# Shaping a minibinder against ribosomal protein eL18

A proline near the start of a target helix sits among four aromatic side chains of the starting binder. The target is eL18, a protein of the large ribosomal subunit, from the TACK group of archaea, and the binder is a three-helix design of 69 residues. Nothing here draws on binding measurements: every structure and every outcome is computed.

Target sequence: MPRKKITKTNPLLIEIAEKLSGRRKAGLWRKVRERILKPRRKRAEVNLWKLNKLTQPKETVVVPGVVLGHGTLDHPITVAALKFTRKARDKIMKSGGEALEILELYDRNPKGSNVKIIV

Starting binder: HFDRELYEIIYEFFMNEYKAMMKEGYSLDEFFRLVEYHENFWRERGKMRYVRVIRRLYKELKKELPKLQ

Backbone model:
């Protein structure tokens, strides 16, 4: 019987979770930390069509998981995620937005003001 | 000195993985291979603070998890 791959979890998540840890972290970042510590199957996988539907121009969002490139994005947004497919990153940039690492957004906005979590 | 905060983060991470793996029918040995993979990942990067915490957690879980089986 073939076995499922044992190495599917990303060790870098531990480092991200550590940097987001602390009892004084803003509620947004505590929720982000909680979600990225979930098993891989329970982490977010969000396509561009969903980001397009749930955002307005120039909004900032965090996806505690992977952003996938399916669908259209027709306005600029700032998106932070654990990973972007190449297609997703390209479409975000072409729409005038930004694709960030989660800790890049944290460094810019440690209070998490005006940031949405999309899952 | 003991890095309690890092230990708690790593413990939470692996216990979530343990619970999910047991639900999916993985063996306890397969779970510990995952822990060893993470230890080696950080060792290869020279992150010995992470390595020391993971090794401590490994020893503690090796004693405790078989009691739950």

That proline is target P11, and the binder's helix 2 lies across it. The binder's helix 1 runs from target E18 past I14 and L37 to P39 and R41, while helix 3 meets target E15 and E18.

Mutations always refer to the binder. Each variant is built on and compared with the baseline, the best design up to that point.

## 1. What does E30M do beside the target's N-terminus?

Binder E30, in helix 2, forms a salt bridge with target R3 and rests against I6.

Result: The prediction puts the variant level with the baseline, which stays. M30 keeps the I6 contact without the bridge, and binder E17 picks up a bridge to target R43. The link to R3 seems dispensable.

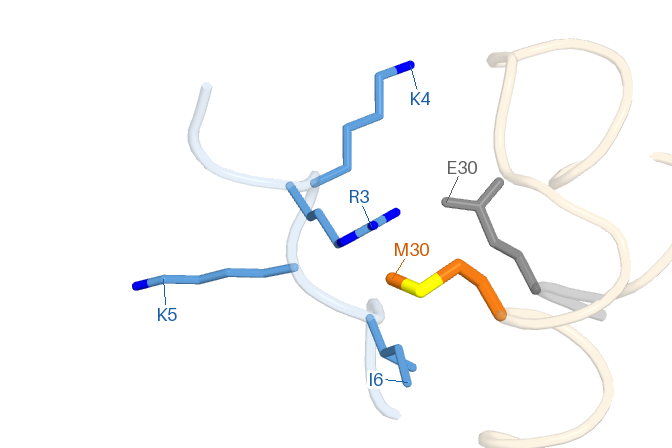
E30M near target R3, K4, K5 and I6, with the old side chain gray, the new one orange and target residues blue. Here and below, any dashes link polar atoms that lie close in one sampled model; only those that persist from model to model count as bonds in the text.

## 2. How does L6S + R33L fare?

Binder L6, early in helix 1, lies against target E18. Binder R33, in helix 2, only grazes target I6.

Result: The pair comes out behind in the prediction. No reliable pose emerges, so new contacts cannot be read. Serine may be too small and polar to cover the carbon stem of E18, but the two mutations are not separated here.

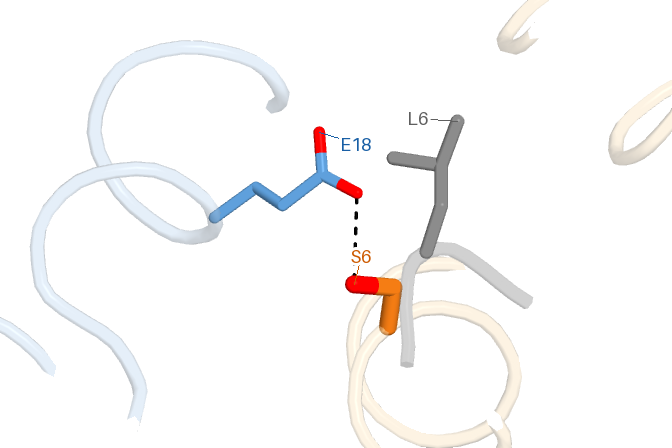
L6S beside target E18.

## 3. What follows from I9H + I10L?

In helix 1, binder I9 touches target A17 and E18, and binder I10 touches target I14.

Result: This variant is far inferior by the score, and its placement is uncertain. A polar ring at position 9 may suit this largely nonpolar patch poorly, or leucine's different branching may spoil the fit at position 10.

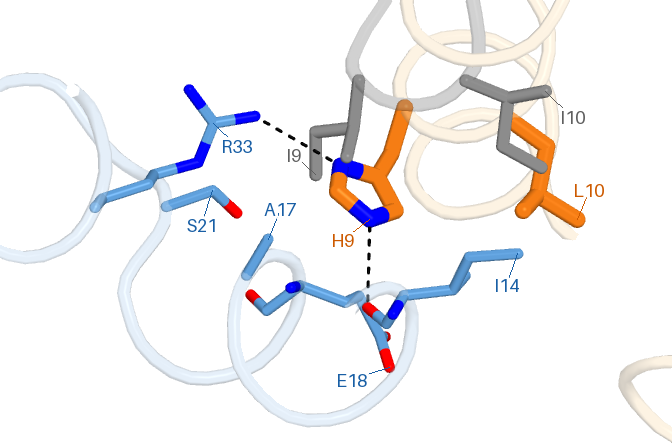
I9H + I10L with target I14, A17, E18, S21 and R33.

## 4. What happens with W42I?

Binder W42, in helix 2, spreads over target P11, L12 and E15.

Result: Isoleucine comes out behind in the prediction, with no dependable pose. It is hydrophobic too, but probably cannot replace the broad, flat surface of the indole ring.

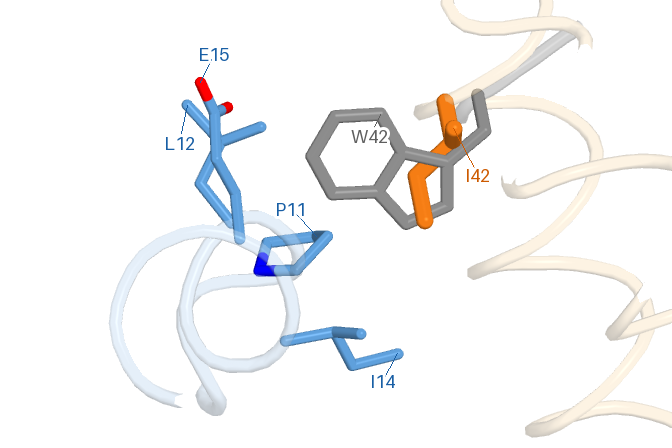
W42I near target P11, L12, I14 and E15.

## 5. How does F13Y + A20D compare?

Binder F13 nestles against target L13, I14 and L37. Further along helix 1, A20 touches target P39.

Result: The variant is superior by the score, and both mutations enter the baseline. Y13 keeps the same partners, while D20 retains P39 and adds packing and a salt bridge with target R41. Binder E17 also gains a hydrogen bond to the backbone of target R40 and a bridge to R43. An acid facing this basic stretch is a plausible cause, though the tyrosine may contribute.

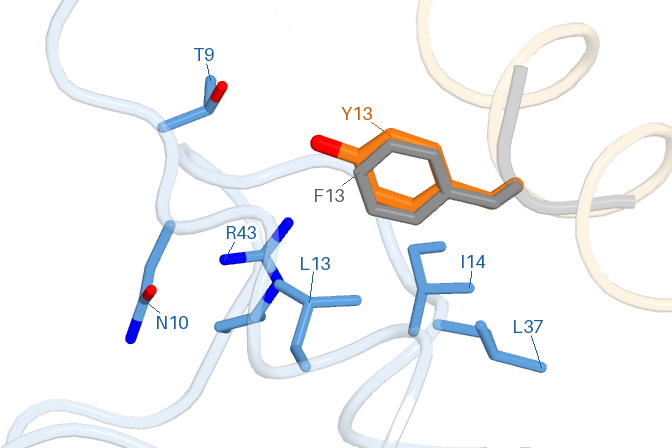
F13Y among target T9, N10, L13, I14, L37 and R43.

## 6. What is the effect of D20A + K23E?

Binder D20 touches target P39 and pairs with R41. Binder K23, near the end of helix 1, holds a positive charge close to the similarly charged target R41 and K42.

Result: In the prediction, this pair comes out behind. E23 bridges to R41, but A20 reaches only P39. Binder Y13 also loses target L13, and binder M21 loses target I6. An acid at position 23 apparently does not make up for the one removed from 20.

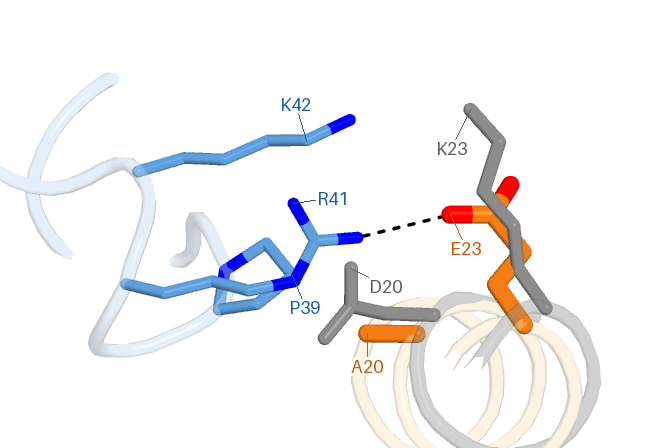
D20A + K23E facing target P39, R41 and K42.

## 7. What does D20W do?

Tryptophan replaces the binder aspartate that sits against target P39 and bridges to R41.

Result: By the score, the variant is far inferior. The binder adopts another pose, with W20 on target K83 and T85. The bulky, uncharged ring probably fits the original site badly, and new contacts elsewhere are no sign of progress.

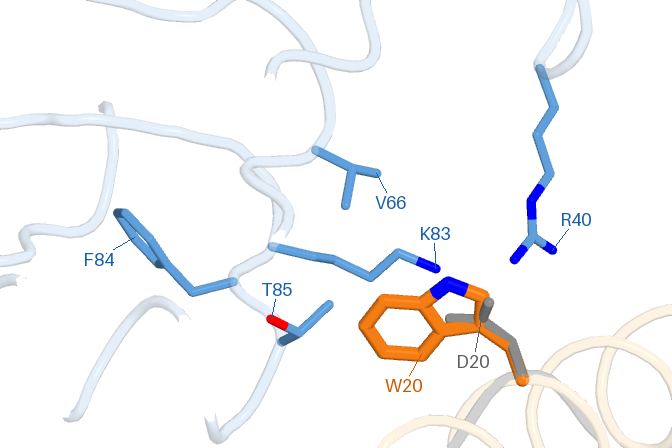
D20W with target R40, V66, K83, F84 and T85, the old binder laid onto the new pose.

## 8. How does W42Y + Y50N fare?

Binder W42 covers target P11, L12 and E15. Binder Y50, in helix 3, lies on target I14 and E15 and hydrogen-bonds to E18.

Result: The prediction has this variant come out far behind. Y42 touches P11 and hydrogen-bonds to its backbone but leaves L12 and E15, while N50 just brushes I14. Binder H38 loses its hydrogen bond to target T9. Shrinking both side chains likely uncovers too much of the target helix.

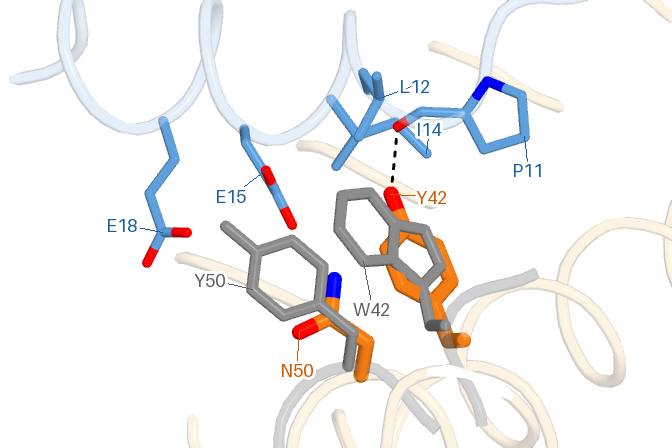
W42Y + Y50N against target P11, L12, I14, E15 and E18.

## 9. What comes of E17D + D20N?

Binder E17, in helix 1, touches target P39, hydrogen-bonds to the R40 backbone and bridges to R43. Binder D20 contacts target P39 and R41.

Result: The pair is inferior by the score. The shorter D17 only skims target T9, and neutral N20 keeps P39 alone. Binder E12, N16 and M21 also lose packing contacts. Lost reach at 17, lost charge at 20, or both could be responsible.

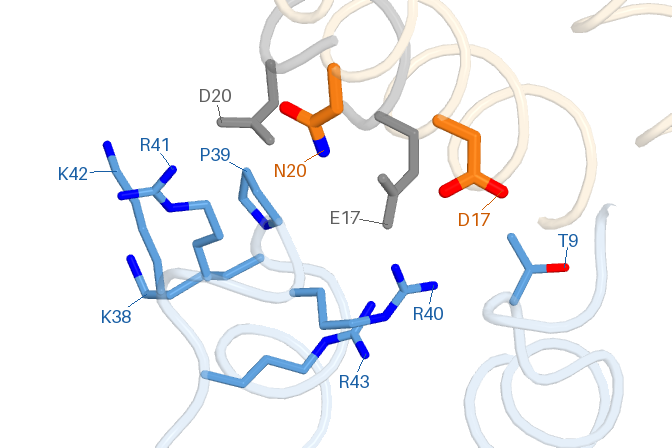
E17D + D20N near target T9 and the stretch from K38 to R43.

## 10. How does D20S + W42Y compare?

These mutations alter separate patches: binder D20 meets target P39 and R41, and binder W42 meets target P11, L12 and E15.

Result: Together they come out behind in the prediction. S20 holds P39 but not R41. Y42 contacts P11, I14 and E15 and bonds to the P11 backbone, yet misses L12. Binder H38 now merely touches target T9, without a hydrogen bond. The missing salt bridge is a likely cost, though the smaller ring may matter too.

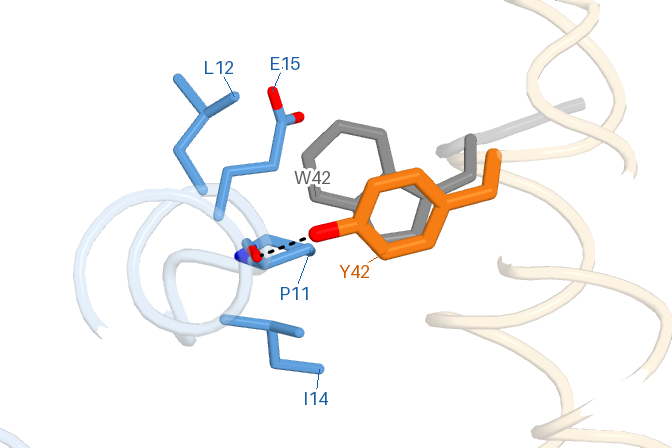
W42Y with target P11, L12, I14 and E15.

## 11. What happens with D20K?

This mutation reverses the charge of binder D20, the neighbour of target P39 and salt-bridge partner of R41.

Result: Lysine is far inferior by the score, and the model finds no convincing pose. Repulsion from target R40, R41 and K42 is the natural inference.

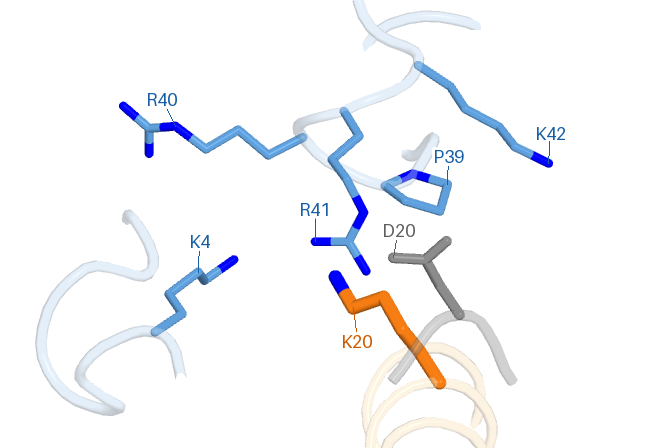
D20K near target K4, P39, R40, R41 and K42.

## 12. What does E12L + F41Y do?

Binder E12, in helix 1, bridges to target R33 and leans on L37. Binder F41, in helix 2, sits on target P11 and L12.

Result: The variant comes out behind in the prediction. Binder L12 keeps target L37 but cannot form the bridge, and Y41 keeps both partners. Binder Y13 slips off target L37, and binder E17 off target P39 and R40. The cost could lie in the lost charge or in a hydroxyl added beside a nonpolar patch.

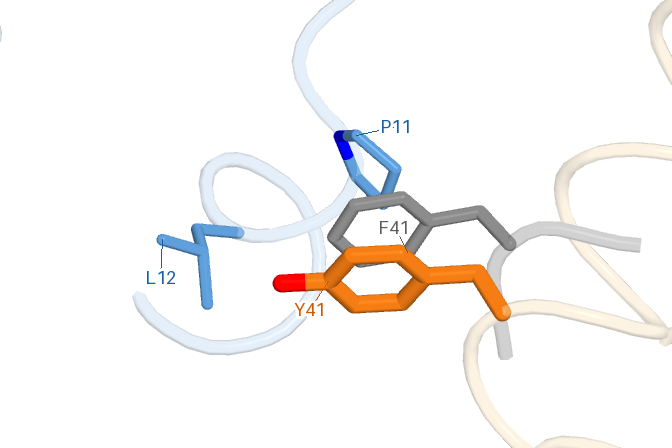
F41Y against target P11 and L12.

## 13. What follows from I9L + K23E?

In the current baseline, binder I9 touches target E18, and binder K23 lies near the positive charges of target R41 and K42.

Result: This pair comes out ahead in the prediction and is carried forward. L9 spans target A17, E18 and L37, and E23 bridges to both R41 and K42, this time with D20 still present. Binder E12 and M21 lose some packing. Wider nonpolar coverage and repulsion turned into attraction are both plausible gains, and neither is isolated.

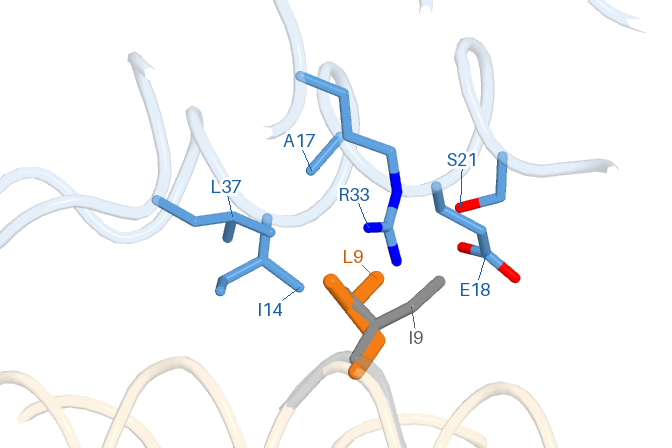
I9L with target I14, A17, E18, S21, R33 and L37.

## 14. How does E12D + F41Y fare?

Binder E12 pairs with target R33, while binder F41 rests on target P11 and L12.

Result: The score marks this variant as far inferior. D12 makes no lasting contact, presumably because it is too short, and Y41 keeps its partners. Binder N16 loses its hydrogen bond to the target L37 backbone, and binder Y26 leaves target K4. Both variants carrying F41Y have lost ground, which casts suspicion on the hydroxyl, but both also alter position 12.

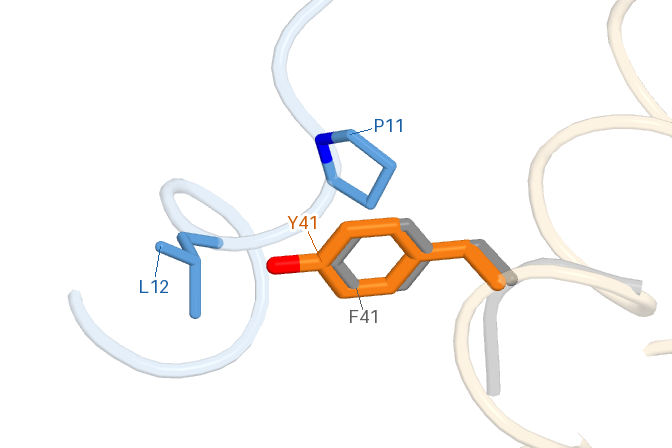
F41Y beside target P11 and L12.

## 15. What is the effect of E12D + E17Q?

Binder E12 bridges to target R33. Binder E17 bridges to target K4 and R43, touches P39 and bonds to the R40 backbone.

Result: The prediction shows about a tie, so the baseline stands. D12 again lacks a steady partner, Q17 retains only P39, and binder N16 again loses its backbone bond. These polar links may matter less than they appear to. That points toward F41Y in variant 14, unless E17Q is offsetting a cost of E12D here.

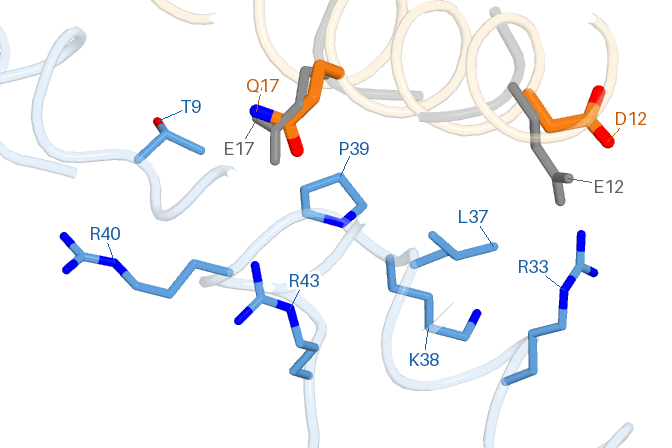
E12D + E17Q near target T9, R33, L37, K38, P39, R40 and R43.

## 16. What comes of E30R + R33L?

Both positions lie in helix 2, where binder E30 now only grazes target I6 and binder R33 rests against it.

Result: Variant and baseline are about even by the score, and neither mutation is kept. R30 still brushes I6, and L33 has no stable contact. This edge seems tolerant even of charge reversal. The outcome also suggests that L6S caused the drop in variant 2, although the baseline has since changed.

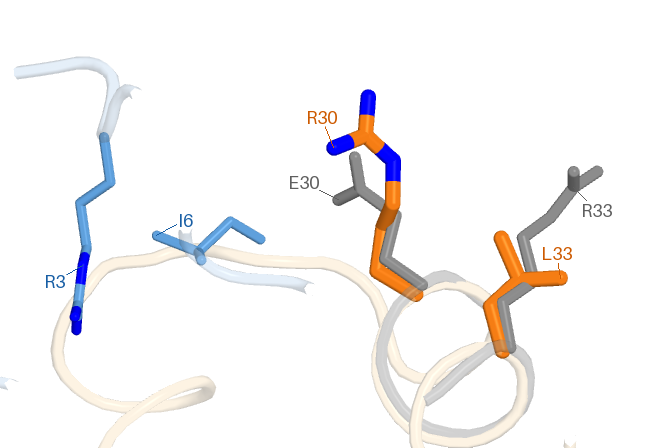
E30R + R33L near target R3 and I6.

## 17. What does L9D do?

Binder L9 lies across target A17, E18 and L37.

Result: Aspartate comes out far behind in the prediction, and no trustworthy pose remains. It probably removes nonpolar packing while placing a negative charge beside E18. Together with the histidine in variant 3, this suggests that position 9 favors an aliphatic side chain.

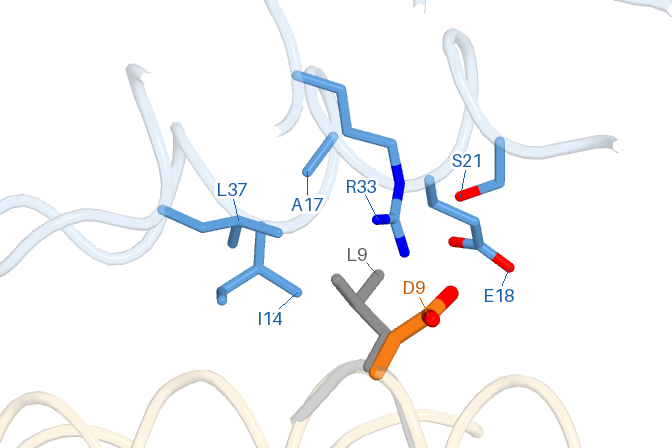
L9D with target I14, A17, E18, S21, R33 and L37, the variant laid onto the earlier design's pose.

## 18. How does E30D + Y50W compare?

Binder E30 makes glancing contact with target I6. Binder Y50 lies on target E15 and E18 and hydrogen-bonds to the latter.

Result: By the score, the pair is inferior. D30 settles against I6, and W50 covers I14, E15 and E18 without the hydrogen bond. Binder L9 gains target I14 as binder I10 loses it. Since position 30 has tolerated other changes, Y50W is the likelier cause: extra surface may not repay the lost bond.

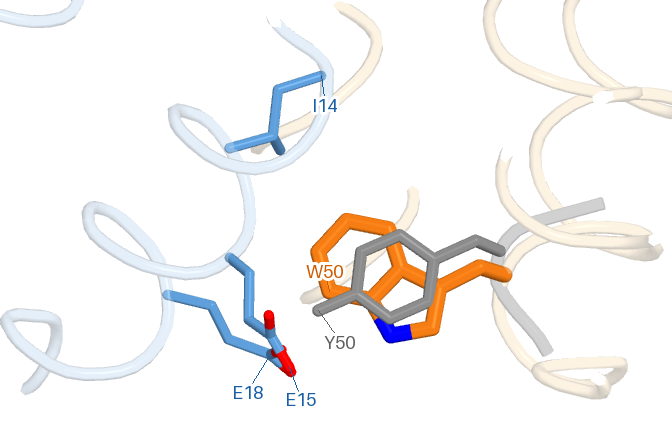
Y50W against target I14, E15 and E18.

## 19. What happens with E17H?

Binder E17 has salt bridges to target K4 and R43, a hydrogen bond to the R40 backbone and contact with P39.

Result: Histidine comes out far ahead in the prediction and joins the baseline. H17 keeps only P39. Binder E12 regains target L37, while binder Y13, N16 and H38 each give up an interaction. The contacts do not explain the gain. A ring may simply sit better against the proline than a carboxylate does, but that is conjecture.

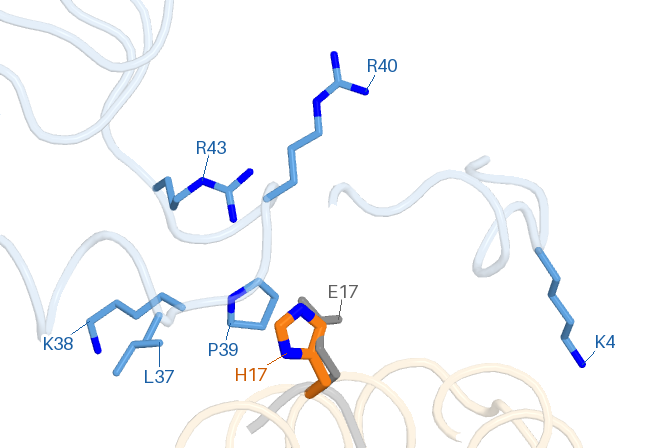
E17H near target K4, L37, K38, P39, R40 and R43.

## The resulting design

The best design carries I9L + F13Y + E17H + A20D + K23E. It is far superior to the start by the score, and its interface is predicted with confidence.

Final binder: HFDRELYELIYEYFMNHYKDMMEEGYSLDEFFRLVEYHENFWRERGKMRYVRVIRRLYKELKKELPKLQ

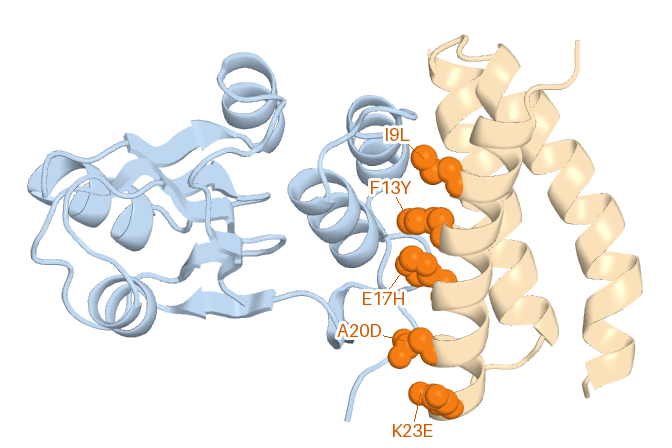
The whole final complex, with the target pale blue, the binder pale orange and side chains that differ from the start as orange spheres.

## What this target wants from a binder

The predictions favor nonpolar coverage of target I14, A17 and L37 and the stem of E18, supplied by binder L6, L9, I10 and Y13. Position 9 does best with leucine, and variants with polar residues at 6 or 9 lose ground.

Around target P11 and L12, they favor aromatic rings: binder Y37, H38, F41 and W42. Isoleucine at 42 is disfavored on its own, and tyrosine at 41 or 42 appears only in losing pairs. Binder Y50 suits target E15 and E18 by combining a ring with a hydrogen bond, flanked by salt bridges from binder K47 and R49.

Facing target R41 and K42, the predictions favor acids at binder positions 20 and 23, alongside E24. Every variant that gives up D20 falls behind, and a bulky or positive replacement does so by a wide margin.

Charge pairing is not rewarded everywhere, however. Binder positions 30 and 33 appear permissive, and at 17 the predictions favor a histidine against target P39 over a glutamate with salt bridges.